The target is a glycosyltransferase family 25 protein from Gammaproteobacteria, or possibly one domain of it. Proteins of this family are generally associated with transferring sugars. The binder is a nanobody, a single antibody domain that grips mainly through three loops, CDR1, CDR2 and CDR3. Both chains are numbered sequentially as shown, not by an antibody scheme.

Target sequence: MRNLKSIYILSVKGSPRQANFKTFPFKYSFFYAISLDQLDVFDDDASFNKYKRIVRNTEKSCTLSHISIAKDFLGKNHDWLIILEDDAVIVGDFEKLLSSLDNHKFNRPTALIIGHSKTDPRFSIVQRLKQPLYNPFYIGDFRFGKKEVNYIGTVSYILNYPAAQILAKMDRPYWVADDWIEIEKKGINVFHIEENIIYENLDGVSSTGNKVYIRHDIYKKPISNIMSIIYHQVKFFLKEKCHF

Starting binder sequence: QVQLVESGGGLVQAGGSLRLSCAVSGRTAFVLALGWFRQAPGKEREFVAGISTNNGDTYVADSAKGRFTISRDNAKNSVYLQMDSLKPEDTALYYCAASPYSSEEVIRNPEGYDYWGQGTQVTVSS

Here is the predicted structure of the unmutated complex.
């Protein structure tokens, strides 16, 4: 039996970015972000205790919106939840990835991160060198595994049904939406695609209302970036190839 | 925690109209659908009409199509059921309910709703 997939595009009501999906060749639904006047379910005290800062209202709306999508998905009783934000730019073979999910199953709650919000695809080689893939496995031709990263955005990811159940039961969330380490603590096994197939459009205003700029620190601090690459590559070699 | 308070029920002659209101309060971010159900004595609770709070899509039971209209006032956080051309068989206790799901299959199913009002009685005399 083929796995049933639900694709949601997270957007803001009336946003012109919805036009970017007019020719999108997959069946999908728009889901509109939770209104800024409905944020009282967010646990501000727990959030402040964790992050030591005031989380912005647009960040709270983002977390609540992703949880609401998971809740809505359970009503469809499908196998895979695929989420894209409305500023997603597809740079890899999304169709092939979706087809590869037809015969794949995880018995545990699983999240597959397939996009990156905080960098430009033109720097993907540097990103890959700094963020090596541990314990790799395949879904079709795509390599997935563990990466030692957090706060890389929510521009696109995939949940199986058990993972969506875990998120859908969260009544008082306190975390920012891309705190993947915190999400893993909830019992969701988080894996990253080796080469991201989706990136956020960094030239526009984000749905959270902030301008997103390409960070220049990759080229502003070349020695630091080289040392970071060396550190992570040596660590990867010791862990994966020498079993230390 | 979500509270629902219905109003607008009463006695009306066949062919008449009523408008039911439901005030929705509390922590409503995860309320993705609002629905009206009814229960006549000795019968099971049945779906009347529902609305998605995310996209505004509406659904009406076959027995009420063309006669009942569901609408929502986002600013007032209220949902309304306009009932026209009322028949004696519409006599029932009408409930407002809130769901964390917005798919049509779940909206039509009373088991998909976590929060319920106390109900408002509608009586249609012949």
């Amino acid at each position: 039996m083929r796995n049933l997939k639900s694709i949601y595009i997270l957007s803001v009501k009336g946003s012109p970015r919805q036009a970017n999906f007019k020719t999108f060749p997959f069946k999908y639904s728009f889901f509109y972000a939770i209104s800024l006047d409905q944020l009282d379910v967010f646990d501000d005290d727990a959030s402040f205790n964790k992050y030591k800062r005031i989380v912005r209202n647009t960040e709270k709306s983002c977390t609540l919106s992703h949880i609401s999508i998971a809740k809505d998905f359970l009503g469809k009783n499908h196998d895979w939840l695929i989420i894209l934000e409305d500023d997603a730019v597809i740079v890899g073979d999304f169709e092939k990835l979706l087809s590869s999910l037809d015969n794949h199953k995880f018995n545990r709650p699983t999240a597959l991160i397939i996009g990156h919000s905080k960098t430009d695809p033109r720097f993907s080689i540097v990103q890959r060198l700094k963020q090596p893939l541990y314990n790799p496995f395949y879904i079709g031709d795509f390599r997935f595994g563990k990466k030692e990263v957090n706060y890389i955005g929510t521009v696109s990811y995939i949940l199986n049904y058990p993972a969506a159940q875990i998120l859908a039961k969260m009544d008082r969330p306190y975390w920012v939406a891309d705190d993947w380490i915190e999400i893993e603590k909830k019992g969701i096994n988080v894996f990253h695609i080796e080469e991201n197939i989706i990136y956020e459009n960094l030239d526009g205003v984000s749905s959270t209302g902030n301008k997103v700029y390409i960070r220049h620190d990759i080229y502003k601090k070349p020695i630091s970036n080289i040392m970071s690459i060396i550190y992570h590559q040596v660590k990867f070699f010791l862990k994966e190839k020498c079993h230390f | 925690q979500v509270q629902l308070v219905e109003s607008g029920g009463g006695l009306v002659q066949a062919g008449g109209s009523l408008r039911l209101s439901c005030a929705v309060s509390g922590r409503t971010a995860f309320v993705l659908a609002l629905g009206w159900f009814r229960q006549a004595p000795g019968k099971e609770r049945e779906f009347v009409a529902g609305i998605s709070t995310n996209n505004g899509d509406t659904y009406v039971a076959d027995s009420a199509k063309g006669r009942f209209t569901i609408s929502r006032d986002n600013a007032k956080n209220s949902v309304y059921l306009q009932m026209d051309s009322l028949k004696p068989e519409d006599t029932a206790l009408y409930y407002c309910a809130a769901s964390p799901y917005s798919s049509e299959e779940v909206i039509r199913n009373p088991e998909g709703y976590d929060y319920w009002g106390q109900g408002t009685q509608v009586t249609v005399s012949s």

The site on the target combines three kinds of surface. Helices supply Leu64, Ile67, Ser68, Lys71, Asp72, Leu74 and Gly75; strands supply Phe30, Phe31 and Tyr32; loops supply Lys13, Ile34, Gln38, Asp40, Val41, Met170, Asp171, Arg172 and Pro173. It is a greasy patch with charged and polar groups around it.

In the starting binder, CDR1 covers much of this patch: Phe30 and Leu32 meet greasy target residues, Thr28 hydrogen-bonds to target Gln38, and Arg27 lies by target Asp40, Val41 and Arg172. Asn54 in CDR2 reaches the target's strand, while CDR3 meets the helix around target Asp72 and Gly75.

Structures and verdicts here both come from computation; nobody has measured an affinity. Each candidate is compared with the running best, which at first is the starting binder.

Q: Would you kindly tell me whether the variant with serine in place of Gly26 and isoleucine in place of Ala29 is a gain or a loss for binding, in your view?

A: Seemingly a loss, and a plain one, by prediction; the running best stays as it is. Both residues sit in CDR1. Before, Ala29 rests against target Gln38 and Val41, and Gly26 only grazes target Asp40. Afterwards neither position holds a steady contact, and neighboring Arg27 loses its contacts with target Val41 and Arg172. Perhaps the added bulk disturbs the loop, but the two replacements come together, so neither can be singled out for blame.

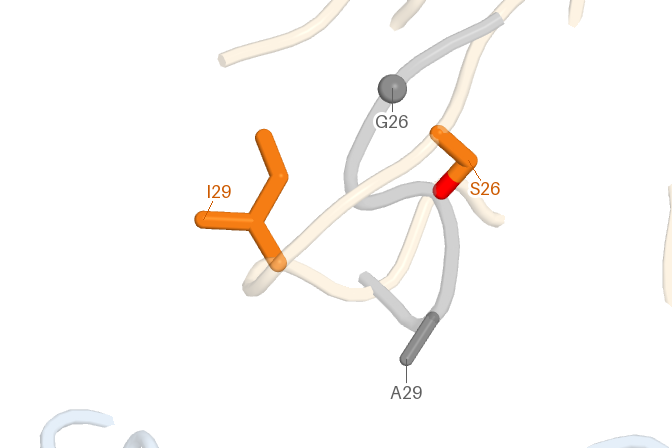
Close-up of isoleucine in place of Ala29 and serine in place of Gly26, with the old side chains gray, the new ones orange and the old binder laid onto the new pose; no target residue is close enough to be drawn. Dashes in these pictures mark polar contacts in a single prediction; only those that persist from model to model count as bonds in the text.

Q: Is aspartate in place of Asn54 something I'd regret ordering, binding-wise?

A: Probably; binding is predicted to get much worse, and the replacement is dropped. In CDR2, Asn54 lies against target Phe31 and Tyr32, and its side chain hydrogen-bonds to the backbone of Tyr32. The model cannot settle the aspartate version at the site, so there are no new contacts to read. Aspartate is nearly the same size as asparagine, so the likely trouble is trading a neutral amide for a negative charge.

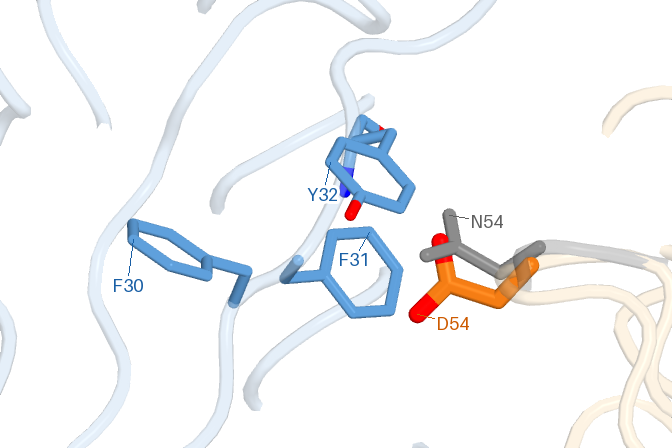
Close-up of aspartate in place of Asn54, with the variant laid onto the earlier design's pose, beside target Phe30, Phe31 and Tyr32.

Q: Before I put arginine in place of Leu32 on the order sheet, tell me: does it hurt binding to the target?

A: Yes, predicted binding suffers badly, and the running best is unchanged. Leu32, in CDR1, nestles against target Phe31, Ser68 and Asp72. With arginine the model finds no placement it trusts. One might hope for a salt bridge to Asp72, but the prediction shows no such rescue. A long, charged side chain is probably a poor substitute for a compact greasy one beside Phe31.

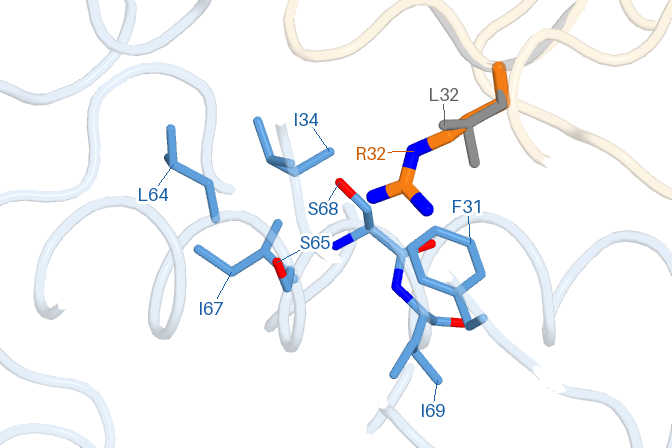
Close-up of arginine in place of Leu32, with the variant laid onto the earlier design's pose, beside target residues including Phe31, Ile34, Leu64 and Ser68.

Q: Is serine in place of Asn54 deleterious to binding of the target?

A: Yes, strongly deleterious by prediction, so asparagine stays. The contacts at stake are again those with target Phe31 and Tyr32, including the side chain's hydrogen bond to the Tyr32 backbone. Serine is neutral and polar, yet the model again fails to place the variant reliably. Its side chain is shorter and lacks the amide, which probably leaves too little to do asparagine's job.

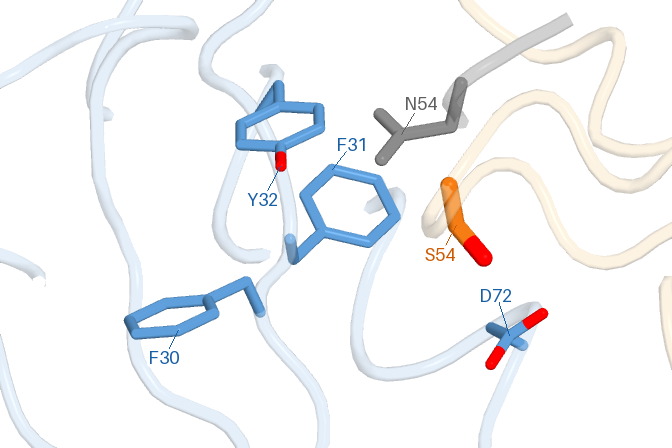
Close-up of serine in place of Asn54, beside target Phe30, Phe31, Tyr32 and Asp72.

Q: How would tyrosine in place of Asn54, combined with threonine in place of Ser102, change the binder's engagement with the target?

A: It is predicted to weaken engagement greatly, and neither replacement is kept. Asn54 plays the CDR2 role already described. Ser102, in CDR3, hydrogen-bonds to target Asp72 through both its backbone and its side chain. The model has no trustworthy pose for the pair. Tyrosine's bulk may be hard to fit where asparagine sits, but with two replacements made at once, the share of each is unknown.

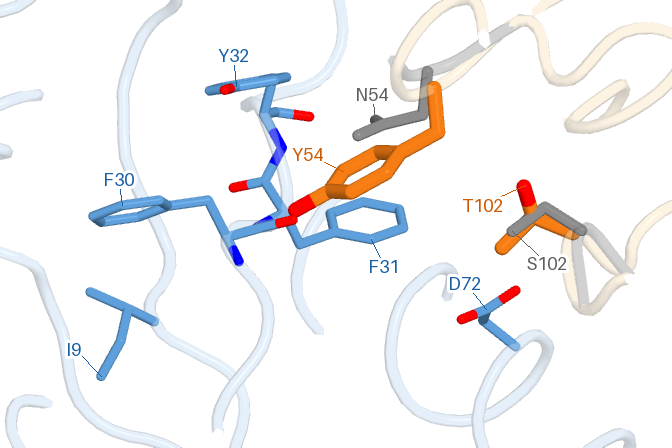
Close-up of tyrosine in place of Asn54 and threonine in place of Ser102, with the variant laid onto the earlier design's pose, beside target residues including Phe30, Phe31, Tyr32 and Asp72.

Q: Would you kindly tell me whether the variant with tyrosine in place of Arg27 is a gain or a loss for binding, in your view?

A: Seemingly a gain, and a large one, by prediction; this becomes the running best. Position 27, in CDR1, touches target Asp40, Val41 and Arg172 both before and after. What disappears is the crowding of two positive charges, the binder's Arg27 and the target's Arg172. Relief from that repulsion is a likely reason, and it seems to outweigh the loss of Ala29's contact with target Val41.

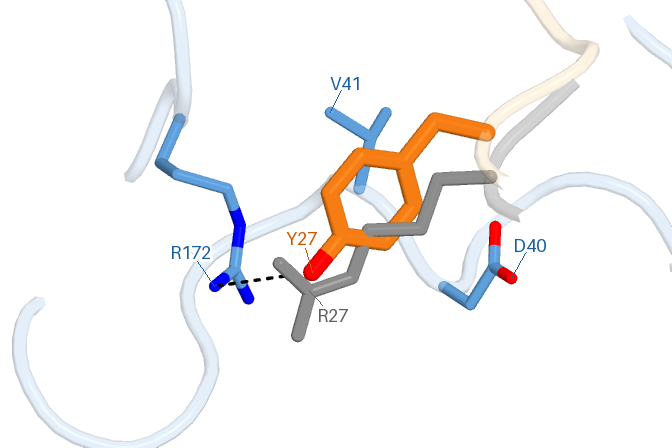
Close-up of tyrosine in place of Arg27, beside target Asp40, Val41 and Arg172.

Q: Is isoleucine in place of Tyr27 something I'd regret ordering, binding-wise?

A: Probably; binding is predicted to get much worse, and tyrosine stays. Isoleucine is uncharged too, but it keeps only the contact with target Val41, giving up Asp40 and Arg172. Thr28 also loses its backbone hydrogen bond to target Gln38, while Ser103 picks up a contact with target Lys76. Avoiding a positive charge therefore seems not to be enough here; the larger aromatic side chain probably matters as well.

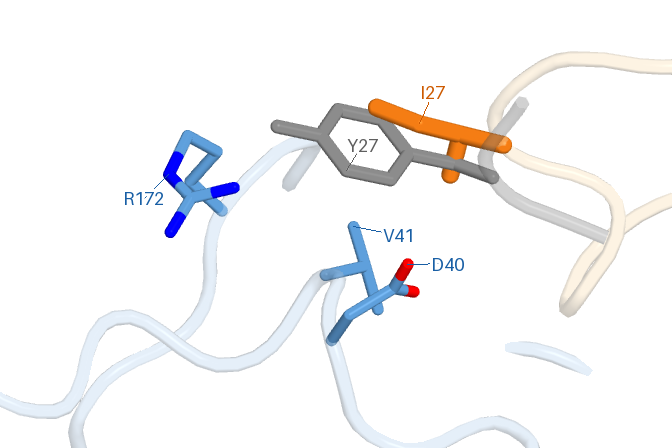
Close-up of isoleucine in place of Tyr27, beside target Asp40, Val41 and Arg172.

Q: Before I put asparagine in place of Val106, along with serine in place of Glu111, on the order sheet, tell me: does it hurt binding to the target?

A: No, it is actually predicted to help, by a plain margin, and both replacements enter the running best. Both positions are in CDR3. Val106 merely skims target Gly75, whereas Asn106 forms a side-chain hydrogen bond to that residue's backbone. Position 111 has no steady target contact before or after, and Tyr101 loses its contact with target Leu74. The new hydrogen bond is a reasonable explanation, but the replacements are not tested apart.

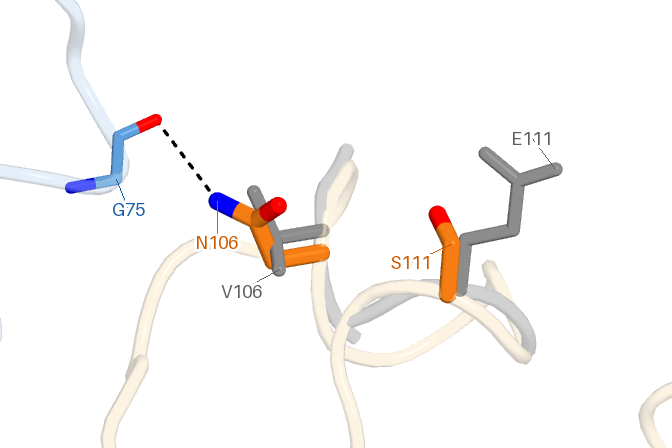
Close-up of asparagine in place of Val106 and serine in place of Glu111, beside target Gly75.

Q: Is glutamate in place of Tyr101 deleterious to binding of the target?

A: Yes, severely so by prediction, and the running best stands. In CDR3, Tyr101 lies across target Lys71, Asp72 and Gly75; glutamate keeps only Gly75. Binder Pro100 gains a contact with Lys71, but Asn55 loses target Tyr32 and Asn106 loses its hydrogen bond to Gly75. The missing aromatic ring, with its broad contact surface, probably accounts for much of the damage.

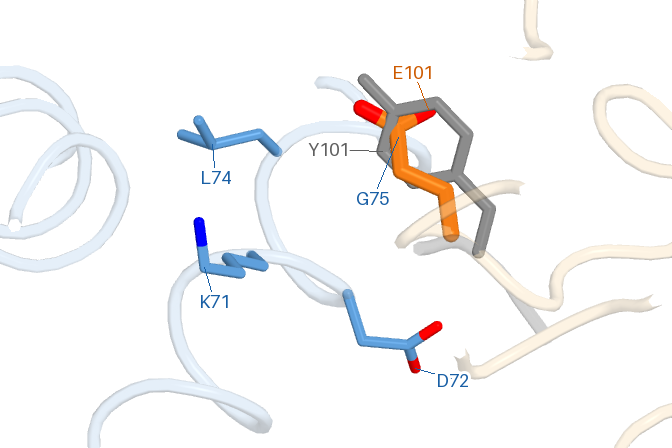
Close-up of glutamate in place of Tyr101, beside target Lys71, Asp72, Leu74 and Gly75.

Q: How would aspartate in place of Ser103 change the binder's engagement with the target?

A: It is predicted to leave engagement about unchanged, so the replacement is not carried forward. Ser103, in CDR3, only brushes target Asp72 in the running best. Aspartate puts a second negative charge near that residue, which would normally be unwelcome. The small effect suggests that this position carries little of the interface.

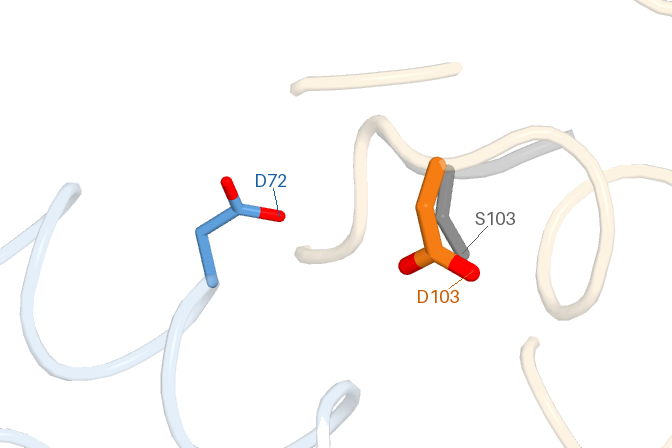
Close-up of aspartate in place of Ser103, beside target Asp72.

Q: Would you kindly tell me whether the variant with asparagine in place of Ser52 is a gain or a loss for binding, in your view?

A: Seemingly a gain, a plain one by prediction, and it joins the running best. Yet position 52, in CDR2, has no steady target contact with either side chain. The contacts do not explain the improvement, so it offers no clear chemical lesson.

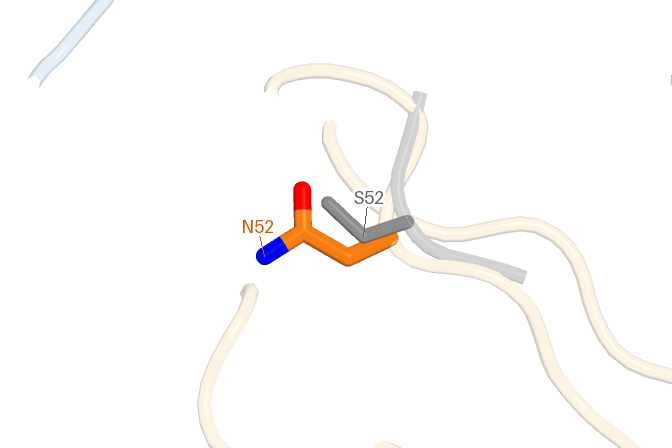
Close-up of asparagine in place of Ser52; no target residue is close enough to be drawn.

Q: Is leucine in place of Phe30 something I'd regret ordering, binding-wise?

A: Probably; binding is predicted to get much worse, and phenylalanine stays. In CDR1, Phe30 meets target Val41, Leu64, Ile67, Ser68, Lys71 and Pro173. Leucine holds on to Lys71 alone, and Thr28 loses its backbone hydrogen bond to target Gln38. Leucine is greasy too, so the likely shortfall is size: it is too small to cover the same patch.

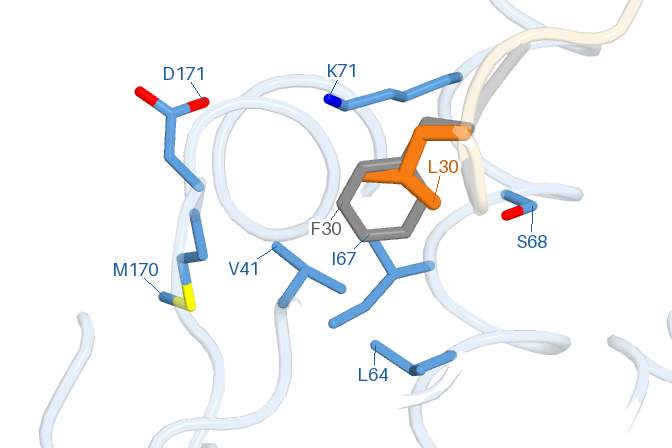
Close-up of leucine in place of Phe30, beside target residues including Val41, Leu64, Ile67, Ser68 and Lys71.

Q: Before I put aspartate in place of Thr28 on the order sheet, tell me: does it hurt binding to the target?

A: Yes, predicted binding suffers badly, and threonine is retained. Thr28, in CDR1, hydrogen-bonds to target Gln38 through both backbone and side chain. Aspartate loses both bonds and is left with a glancing contact. Tyr27 also lets go of target Asp40, though Tyr101 gains Leu74. Losing the polar link to Gln38 is the likeliest cause.

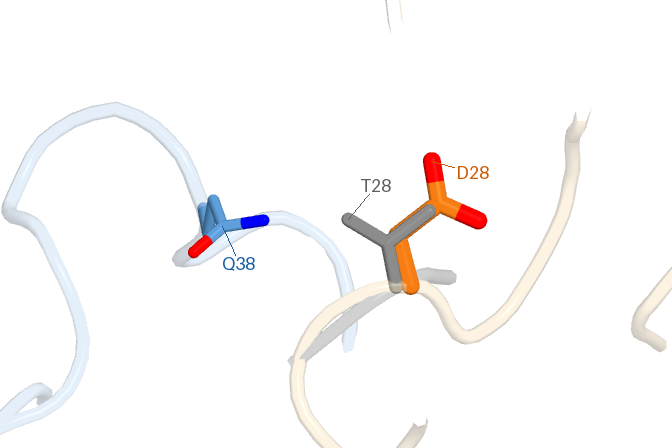
Close-up of aspartate in place of Thr28, beside target Gln38.

Q: Is arginine in place of Leu32, now made in the updated running best, deleterious to binding of the target?

A: Yes, again strongly deleterious by prediction, and leucine stays. Here Leu32 touches target Phe31 and Asp72, and once more the model cannot place the arginine variant with confidence. The improvements elsewhere do not make this position tolerant of arginine, which fits the idea that it needs a greasy side chain.

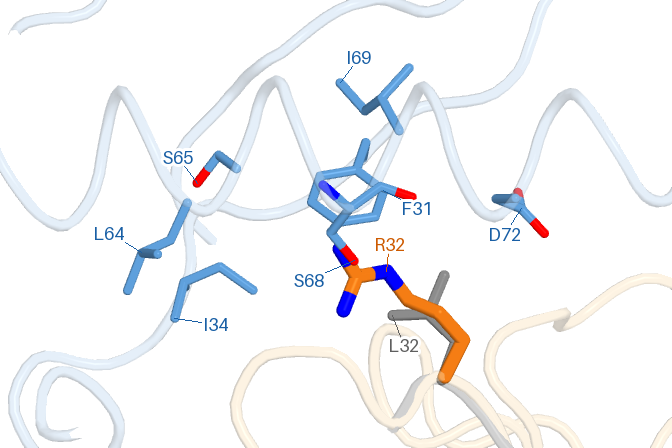
Close-up of arginine in place of Leu32, with the variant laid onto the earlier design's pose, beside target residues including Phe31, Ile34, Leu64 and Asp72.

The overall best is therefore the running best with tyrosine at 27, asparagine at 52, asparagine at 106 and serine at 111. It is predicted to be far better than the starting binder, with a confidently modelled interface, though whether it really binds is unknown.

Final binder sequence: QVQLVESGGGLVQAGGSLRLSCAVSGYTAFVLALGWFRQAPGKEREFVAGINTNNGDTYVADSAKGRFTISRDNAKNSVYLQMDSLKPEDTALYYCAASPYSSEENIRNPSGYDYWGQGTQVTVSS

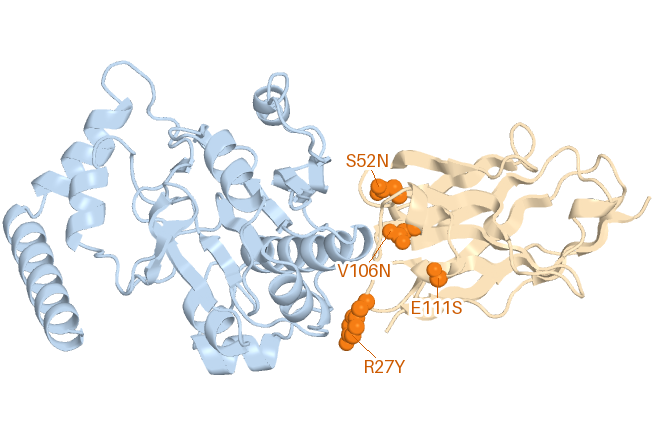
The whole final complex, with the target pale blue, the binder pale orange and the side chains that differ from the start shown as orange spheres.

Q: What does this target want from a binder?

A: The predictions favor a CDR1 that is greasy at its center and polar or aromatic beside it. Phe30 should stay large and aromatic to cover the patch around target Leu64 and Ile67, and Leu32 should stay greasy rather than charged. Position 27 favors tyrosine over both arginine, which crowds target Arg172, and isoleucine, which reaches less. Thr28 is best kept for its hydrogen bonds to target Gln38.

In CDR2, Asn54 looks hard to replace: aspartate and serine each fail alone, and tyrosine fails alongside a second change. In CDR3, Tyr101 favors its aromatic ring over glutamate, and asparagine at 106 looks useful beside target Gly75, though it was tested only with the change at 111. Ser102 bonds to target Asp72, but its own importance is not isolated. Position 103 appears tolerant, and the benefit of asparagine at 52 remains unexplained. Above all, the predictions advise against putting charge at 28, 32, 54 or 101, or trimming the aromatic side chains at 27 and 30.